Interviewer: The target is an amidohydrolase-related domain-containing protein, with the sequence: MSANPKKITALTNVRIFDGNRILDPSTVIIDGEAIGSTDATPTETIDANGAVLLPGLIDAHIHLHGPENLAQLADHGVTTAFDMATWPLELLTSLRNHPGVITNILACGIPATAPGSIHSCMPTLPAEALLSTAADGEKFVTDRVAEGADYIKVVADVPGPTQETVDAIVRTAHQYGKKVIAHAVTTVATAMAQAADVDVITHVAMDRQFNEEEITAMVRNHRISIPTLVMMKRVAERRGAKYDIARQNVAALHRAGVPILAGTDANTAPGSPATVAHGVTLHEELELLVDCGLSPVEVLRAATSLPARYFGLTDRGVVAPGYRADLVLVRGDPTEDIRVARNIEGIWIGGSDT

The starting minibinder is: MDVEEKLERIAELVEKLEKENERTYDILDMILDSFEELKDKEYIEKMLKRMLEMKNPDIKELAEIMLELVKNDPDIEEIKKVFKEVRR

Backbone model:
């Protein structure tokens, strides 16, 4: 039993973003790792002077190479992130358990690929990720679940895994109660993912605009989109492709009611097709989503409550008592101008300030 | 083919693949990056062996020729020069 009393911080004169609007000034209690009761007795007080309090931001698509990436995320208000392929397992486990005040990580481990795909040419990718048959798909999922994967990642590419293999991956993952996230950057790859019944499409087709039938199918089947527009834009610039197609496709998905989550594909590995810095580029993604026609409020939800909801994180994404104290204090009103979300005055992760 | 003939064929294949599409362009980037970052022969051989599984016959031929040069203790710098001279 500690002889020192527990630190309870009162943030006074703070304006909460409640998921819909900015509330009148009030007091928020940080009590241990959680947002505390308003009747708690604080041991210290911080006057927020009218600043806006957001739930900690969530980046729904990153890759990790070391603990410096976690610090970079935290420094820009990203308190939770979804890793979409990091290996080997020892590295991933080390990063998920890394001590200190760092970004919380959900992860899939290795992604499912196939012999003959472009991704298969990475020599560091384990051979167990190269799937040829439906049985390989079943084993792949079983092994990832045994490793503690939060979800299953598949690269839907042509050439790449067969439809039969992707179907088996999805069927098996759903038997374990796991979502399947598909990398899909073309309309053909998107159609493969759709036919397999994947839950989440990450990246967005940039080869042509979706037609009405394709969009309607995504709505009917409750698909979620993590478009990673920062990455798409940088790849398009490098190769002379038309980023505007990606933008138009996201706009159409949003208009039709497909949930959009903010994610960057942050990755600074040598040889990556695009360098996307951790943390800072989530703010760029938020701006790009506004350019697609999402309102600032919708974009804030795309980086907070929506990713928490769709990925089963019932303890975060909301500023309310009992929730995890993942918080970002900003100067200005990001519901009027999303760019002010960059004006960070304070960050808490699990109640600890950075 | 002798070493000089292999290097000349590599140049022809790289020039063709550079202009074919985004996927073949990306393969050439991956190869060049591996030479610049890693001089580990085993890494390069594993990459090339995986490329043999690709359906594109020009990529398969490129991988076959490069694999022969790498396995027989070739001057990796000569292959690297060919990539750089044909590509920007």
């Amino acid at each position: 039993m500690s002889a020192n009393p527990k630190k309870i911080t009162a943030l006074t004169n703070v304006r909460i973003f409640d998921g819909n609007r900015i509330l009148d000034p009030s007091t928020v209690i940080i009590d241990g790792e959680a947002i505390g009761s308003t009747d708690a007795t604080p041991t210290e007080t911080i006057d927020a002077n009218g600043a806006v309090l957001l739930p900690g931001l969530i980046d729904a698509h990153i890759h990790l190479h070391g603990p410096e990436n976690l610090a970079q995320l935290a420094d820009h208000g990203v308190t939770t992130a979804f890793d979409m392929a990091t290996w080997p397992l020892e590295l991933l486990t080390s990063l998920r358990n890394h001590p200190g005040v760092i970004t919380n990580i959900l992860a899939c481990g290795i992604p499912a690929t196939a012999p003959g795909s472009i991704h298969s040419c990475m020599p560091t990718l384990p051979a167990e990720a190269l799937l040829s048959t439906a049985a390989d798909g079943e084993k792949f999922v079983t092994d990832r679940v045994a490793e503690g994967a939060d979800y299953i990642k598949v690269v839907a590419d042509v050439p790449g895994p067969t439809q039969e293999t992707v179907d088996a991956i999805v069927r098996t993952a759903h038997q374990y109660g796991k979502k399947v996230i598909a990398h899909a950057v073309t309309t053909v790859a998107t159609a493969m993912a759709q036919a397999a019944d994947v839950d989440v499409i990450t990246h967005v087709a940039m080869d042509r605009q979706f037609n009405e039938e394709e969009i309607t199918a995504m709505v009917r089947n409750h698909r979620i989109s993590i478009p990673t527009l920062v990455m798409m834009k940088r790849v398009a610039e490098r190769r002379g492709a038309k980023y505007d197609i990606a933008r138009q496709n996201v706009a159409a998905l949003h208009r039709a009611g497909v949930p959009i989550l903010a994610g960057t594909d942050a990755n600074t590995a040598p040889g990556s097709p695009a360098t996307v810095a951790h943390g800072v580029t989530l703010h760029e993604e938020l701006e790009l989503l506004v350019d697609c026609g999402l309102s600032p409020v919708e974009v804030l939800r795309a980086a907070t409550s929506l990713p928490a909801r769709y990925f089963g994180l019932t303890d975060r994404g909301v500023v309310a008592p009992g929730y995890r104290a993942d918080l970002v204090l900003v100067r200005g009103d990001p519901t009027e101008d999303i760019r002010v979300a960059r004006n960070i005055e304070g960050i808490w992760i699990g109640g600890s300030d950075t | 083919m002798d070493v000089e003939e292999k290097l000349e064929r590599i140049a022809e294949l790289v020039e063709k693949l550079e202009k074919e599409n985004e996927r073949t362009y990306d393969i050439l980037d991956m190869i060049l990056d591996s030479f610049e970052e890693l001089k580990d022969k085993e890494y390069i051989e594993k990459m090339l062996k995986r490329m043999l599984e690709m359906k594109n016959p020009d990529i398969k031929e490129l991988a076959e020729i490069m694999l022969e040069l790498v396995k027989n203790d070739p001057d990796i710098e000569e292959i690297k020069k060919v990539f750089k001279e044909v590509r920007r």

Designer: All structures and outcomes here are inferred from computational predictions, not measured.

Interviewer: In the first round, is E22D+M47Y an upgrade?

Designer: No, a large predicted downgrade. Binder E22 originally rests against target R239, and binder M47 against target P123. Aspartate shortens one side chain and tyrosine adds a rigid ring to the other, but the variant has no reliable placement to show which matters.

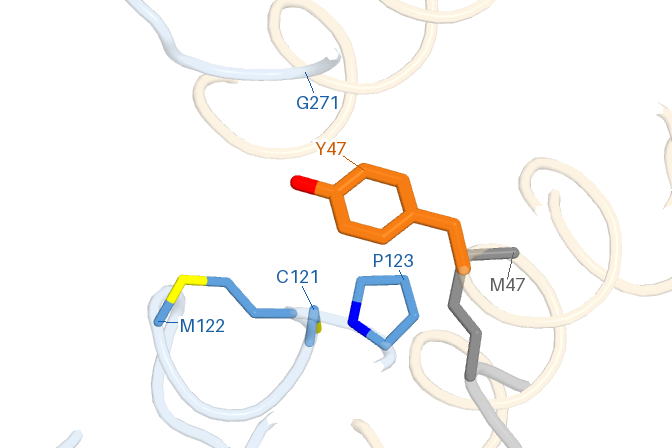
M47Y is shown near target M122 and P123, with the old side chain gray, the new one orange and target residues blue. Dashes in these pictures mark polar contacts in a single prediction; the text follows the consensus of the predictions, so the two can differ.

Interviewer: Might K19E+E22P+M30I+K46R be expected to bind more poorly?

Designer: Yes, much poorer binding is expected, with no clear docking position. Proline may disrupt the binder's second helix, and branched isoleucine may fit target C121 less well than M30 does.

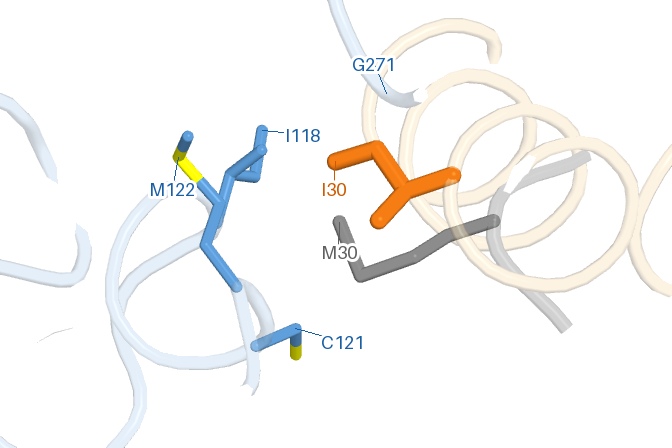
M30I is shown near target I118, C121, M122 and G271.

Interviewer: How does E22H+M47V+R50V affect the thermodynamic favourability of binding?

Designer: It is predicted to drop sharply. Binder R50 hydrogen-bonds to the backbone of target S120, M122 and L125, which valine's side chain cannot do. That is one plausible cause, though the new contacts are uncertain.

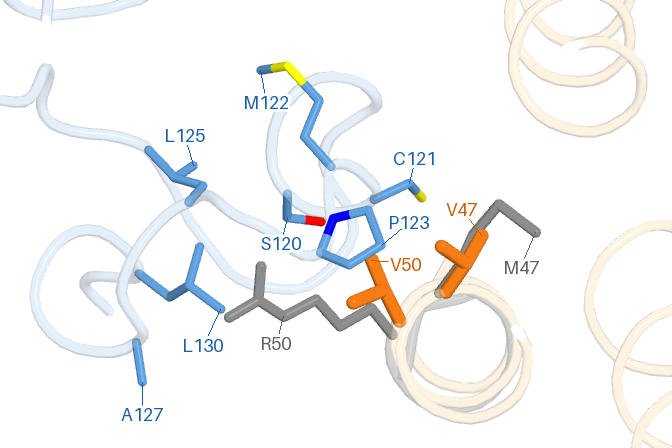
R50V+M47V is overlaid on the parent pose near target S120, M122, P123 and L125.

Interviewer: Would it bind better or worse after D26A+R50F+M51L?

Designer: Much worse, the prediction says, and no convincing complex emerges. Alanine cannot keep binder D26's salt bridge to target R239, and phenylalanine lacks arginine's hydrogen-bond donors. Leucine also reshapes a side chain that lay against target C121.

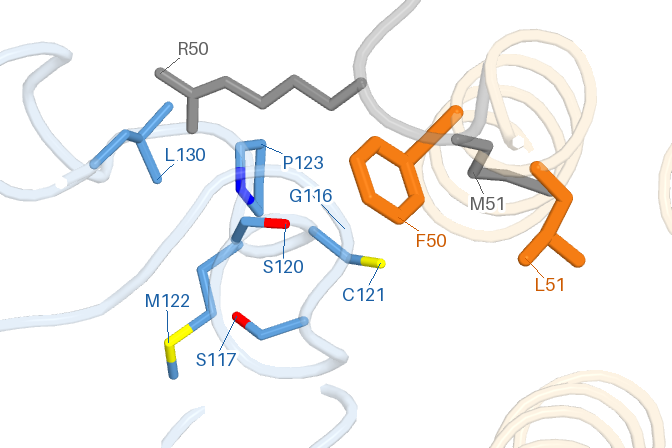
R50F+M51L is shown near target S120, C121 and M122.

Interviewer: Is R23Y+D26E+M30H+K46R a worse binder than the parent sequence?

Designer: Yes, it is modelled as far worse. Tyrosine removes the charge pairing binder R23 with target D157, while histidine puts a polar ring where methionine met target C121. Either could hurt, but the variant's position is unresolved.

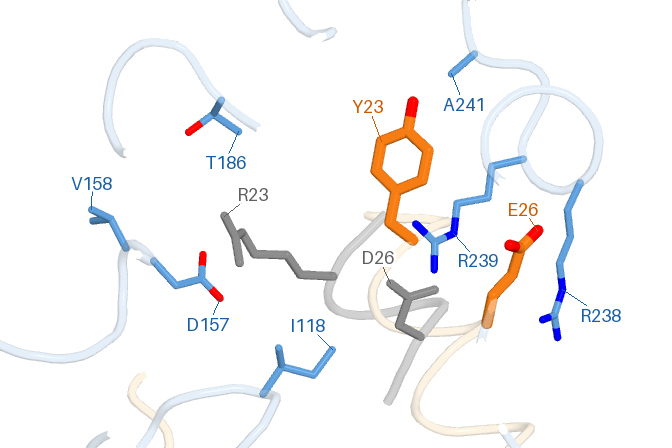
R23Y+D26E is overlaid on the parent pose near target D157, V158 and R239.

Interviewer: Is R23E+D26K+K46R+R50M an upgrade?

Designer: No, a steep predicted downgrade, without a trustworthy bound structure. In the parent arrangement, the reversed charges would face like charges at target D157 and R239. Methionine also gives up binder R50's hydrogen bonds.

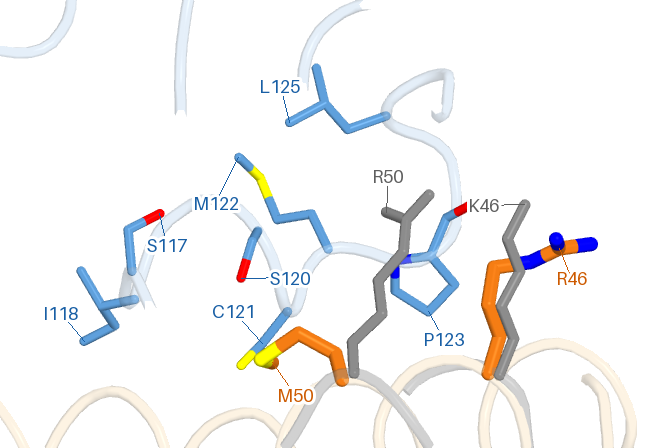
R50M+K46R is overlaid on the parent pose near target S120, M122 and P123.

Interviewer: Might D29N+E53K bind more poorly?

Designer: Yes, far poorer binding is expected, and its placement is unclear. Binder D29 forms a salt bridge with target R238, whereas binder E53 only grazes target G116. Losing that bridge seems the likelier cause, though neither substitution is isolated.

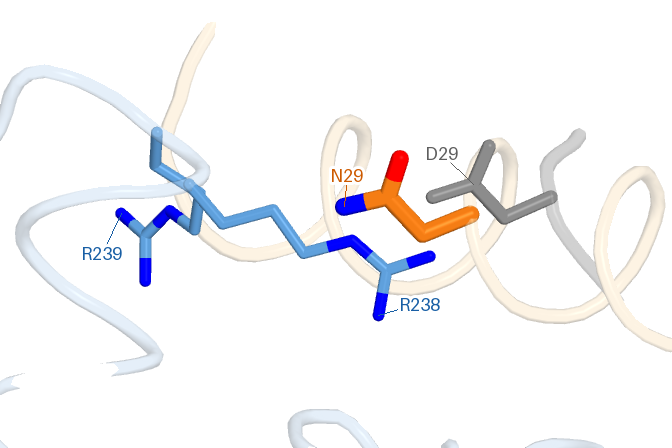
D29N is shown near target R238 and R239.

Interviewer: Still from the starting sequence, how does D26Q+S34Y affect the favourability of binding?

Designer: It goes up greatly in the prediction, making this the parent sequence. Binder S34 had no consistent partner, but Y34 lies against target P123 and P270 and hydrogen-bonds to the latter's backbone. Aromatic rings suit proline surfaces, which may explain the gain. Binder Q26 gives up the salt bridge to target R239, while binder E18 gains one.

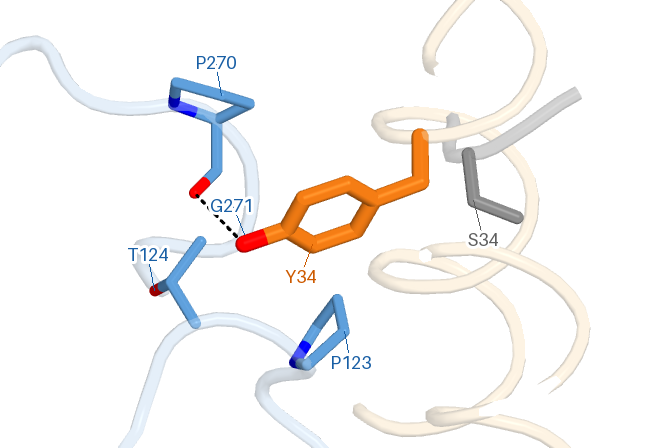
S34Y is shown near target P123 and P270.

Interviewer: Would it bind better or worse after M30I+V86W?

Designer: Much worse, as modelled, with no dependable docking. Binder M30 nestles among target C121, M122 and G271, while binder V86 has no lasting contact. Isoleucine may lack the reach and flexibility that spot needs.

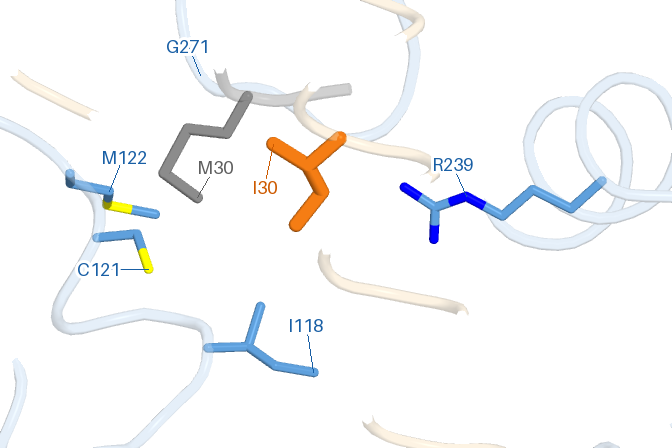
M30I is shown near target C121, M122 and G271.

Interviewer: Is D29W+Y43T+M54K+R87A a worse binder than the parent sequence?

Designer: Yes, it is predicted to bind far worse. Alanine removes a positive charge near target R239, but the other substitutions take away the acid facing target R238, the ring on target P123 and the methionine against target G116 and C121. The variant cannot be placed reliably, and these effects cannot be separated.

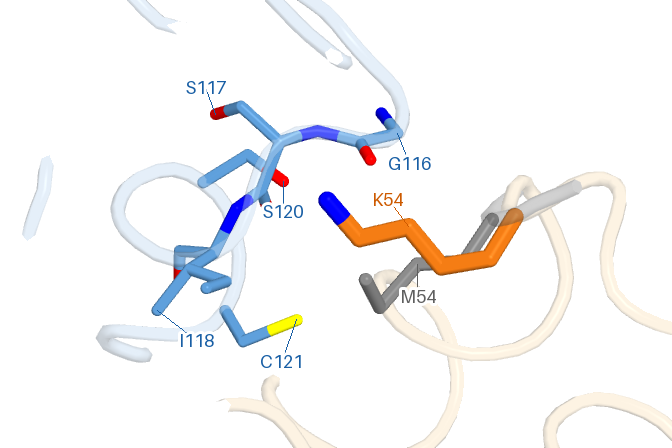
M54K is overlaid on the parent pose near target G116 and C121.

Interviewer: Is R23H+Q26F+M51I an upgrade?

Designer: No, a large computed downgrade. Binder F26 gains packing against target V235, R239 and P273, and binder I51 still meets target C121. However, the salt bridges from binder R23 to target D157 and binder E18 to target R239 disappear, and binder I27 and M30 lose some packing. The ring may gain its contacts at its neighbours' expense.

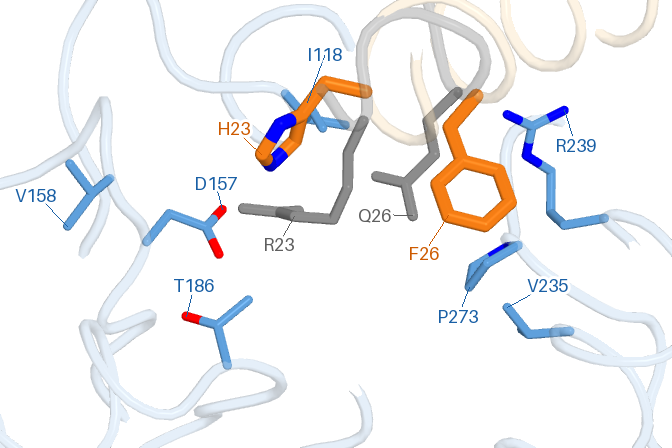
R23H+Q26F is shown near target I118, D157, V235, R239 and P273.

Interviewer: Might R23Q+Y25I+K55P+K84R bind more poorly?

Designer: No, it is expected to bind better, and becomes the parent sequence. In a binder loop, P55 reaches target P159, a nonpolar contact lysine lacked. Binder Q23 and I25 keep their predecessors' packing on target I118 and R239 respectively, binder Q26 and Y34 gain contacts, and binder R84 has no regular partner. The same two salt bridges vanish here, so their loss alone probably doesn't explain the previous round.

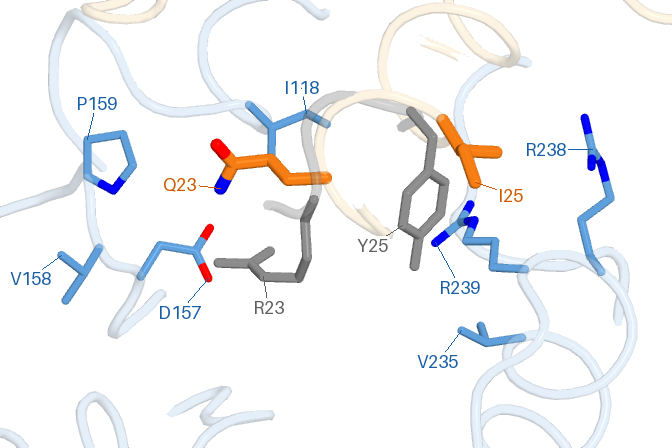
R23Q+Y25I is shown near target I118, D157 and R239.

Interviewer: What does E37V+K46R do to the favourability of binding?

Designer: It is predicted to rise, so both substitutions carry forward. Binder residue 37 still touches target P270, and binder residue 46 still lies on target P123 and hydrogen-bonds to its backbone. Nonpolar valine may suit proline better, but the unchanged contacts don't explain the gain.

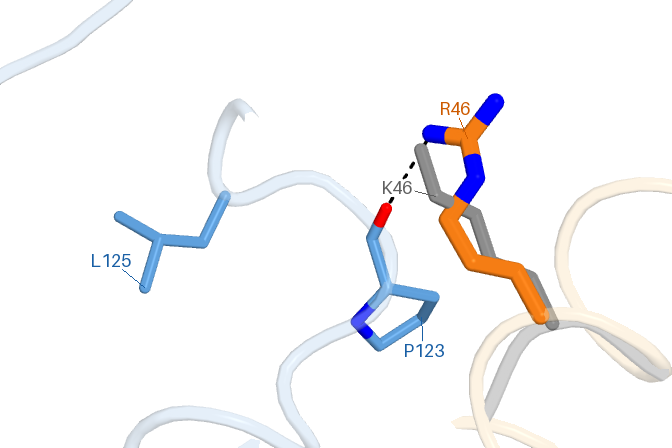
K46R is shown near target P123 and L125.

Interviewer: Would it bind better or worse after D29E+P55F?

Designer: Far worse in the prediction, with no settled binding position. Glutamate keeps the charge, but its extra length may misalign the salt bridge to target R238. Phenylalanine removes proline's backbone constraint beside target P159. Either could be responsible.

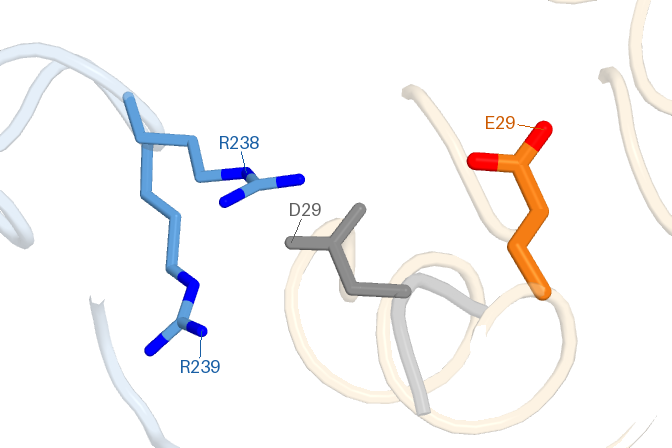
D29E is overlaid on the parent pose near target R238 and R239.

Interviewer: Is I27L+D75N+V86W a worse binder than the parent sequence?

Designer: No, it is predicted to bind better, and all three are kept. Binder L27 retains isoleucine's contact with target C121 and adds target I118, suggesting a better hydrophobic fit. Binder W86 only brushes target R238, and binder N75 makes no consistent contact. Tolerance of V86W here also points to M30I as the earlier liability.

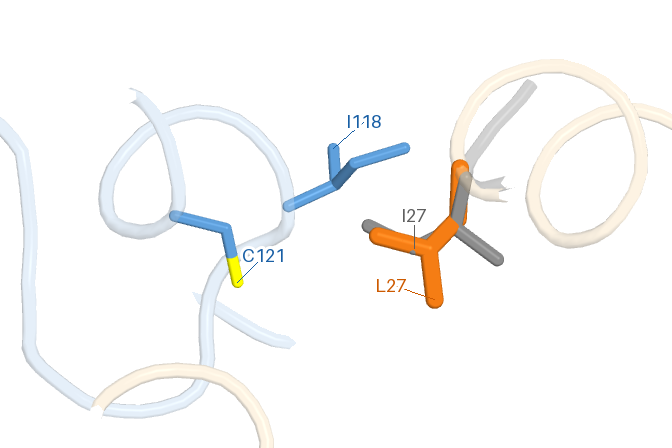
I27L is shown near target I118 and C121.

Interviewer: Which design is best overall?

Designer: The one carrying R23Q+Y25I+D26Q+I27L+S34Y+E37V+K46R+K55P+D75N+K84R+V86W. It has a confidently modelled interface and is predicted to bind far better than the start: MDVEEKLERIAELVEKLEKENEQTIQLLDMILDYFEVLKDKEYIERMLKRMLEMPNPDIKELAEIMLELVKNDPNIEEIKKVFREWRR

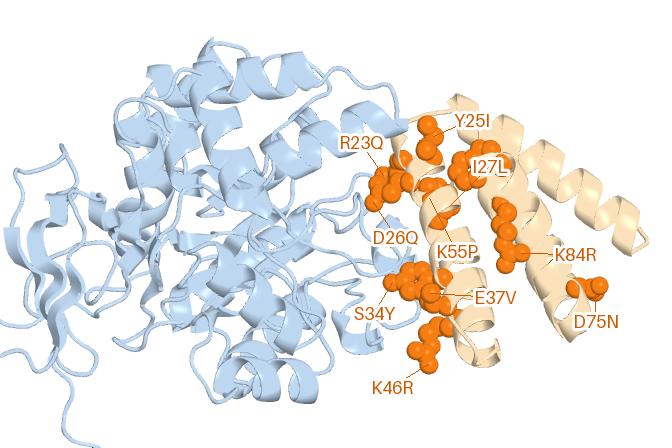
The final complex shows the target in pale blue and the binder in pale orange, with substituted side chains as orange spheres.

Interviewer: What does this target want from a binder?

Designer: The predictions favour nonpolar packing combined with hydrogen bonds to the target's backbone. Binder L27, M30, M51 and M54 surround target C121. Binder Y34 spans target P123 and P270, supported by binder V37, Y43 and M47, while binder P55 meets target P159.

For polar contacts, they favour arginines at binder positions 46 and 50 to bond with the backbone between target S120 and L125, and aspartate at binder position 29 for target R238. Neutral glutamines serve at binder positions 23 and 26, hydrogen-bonding to target V158 and R239, so not every salt bridge needs preserving.

They argue against replacing binder E22, D29, M30, M47, R50 or M51, even with similar side chains. Those substitutions always come with others, so the warning is firmer for the combinations than for any single position.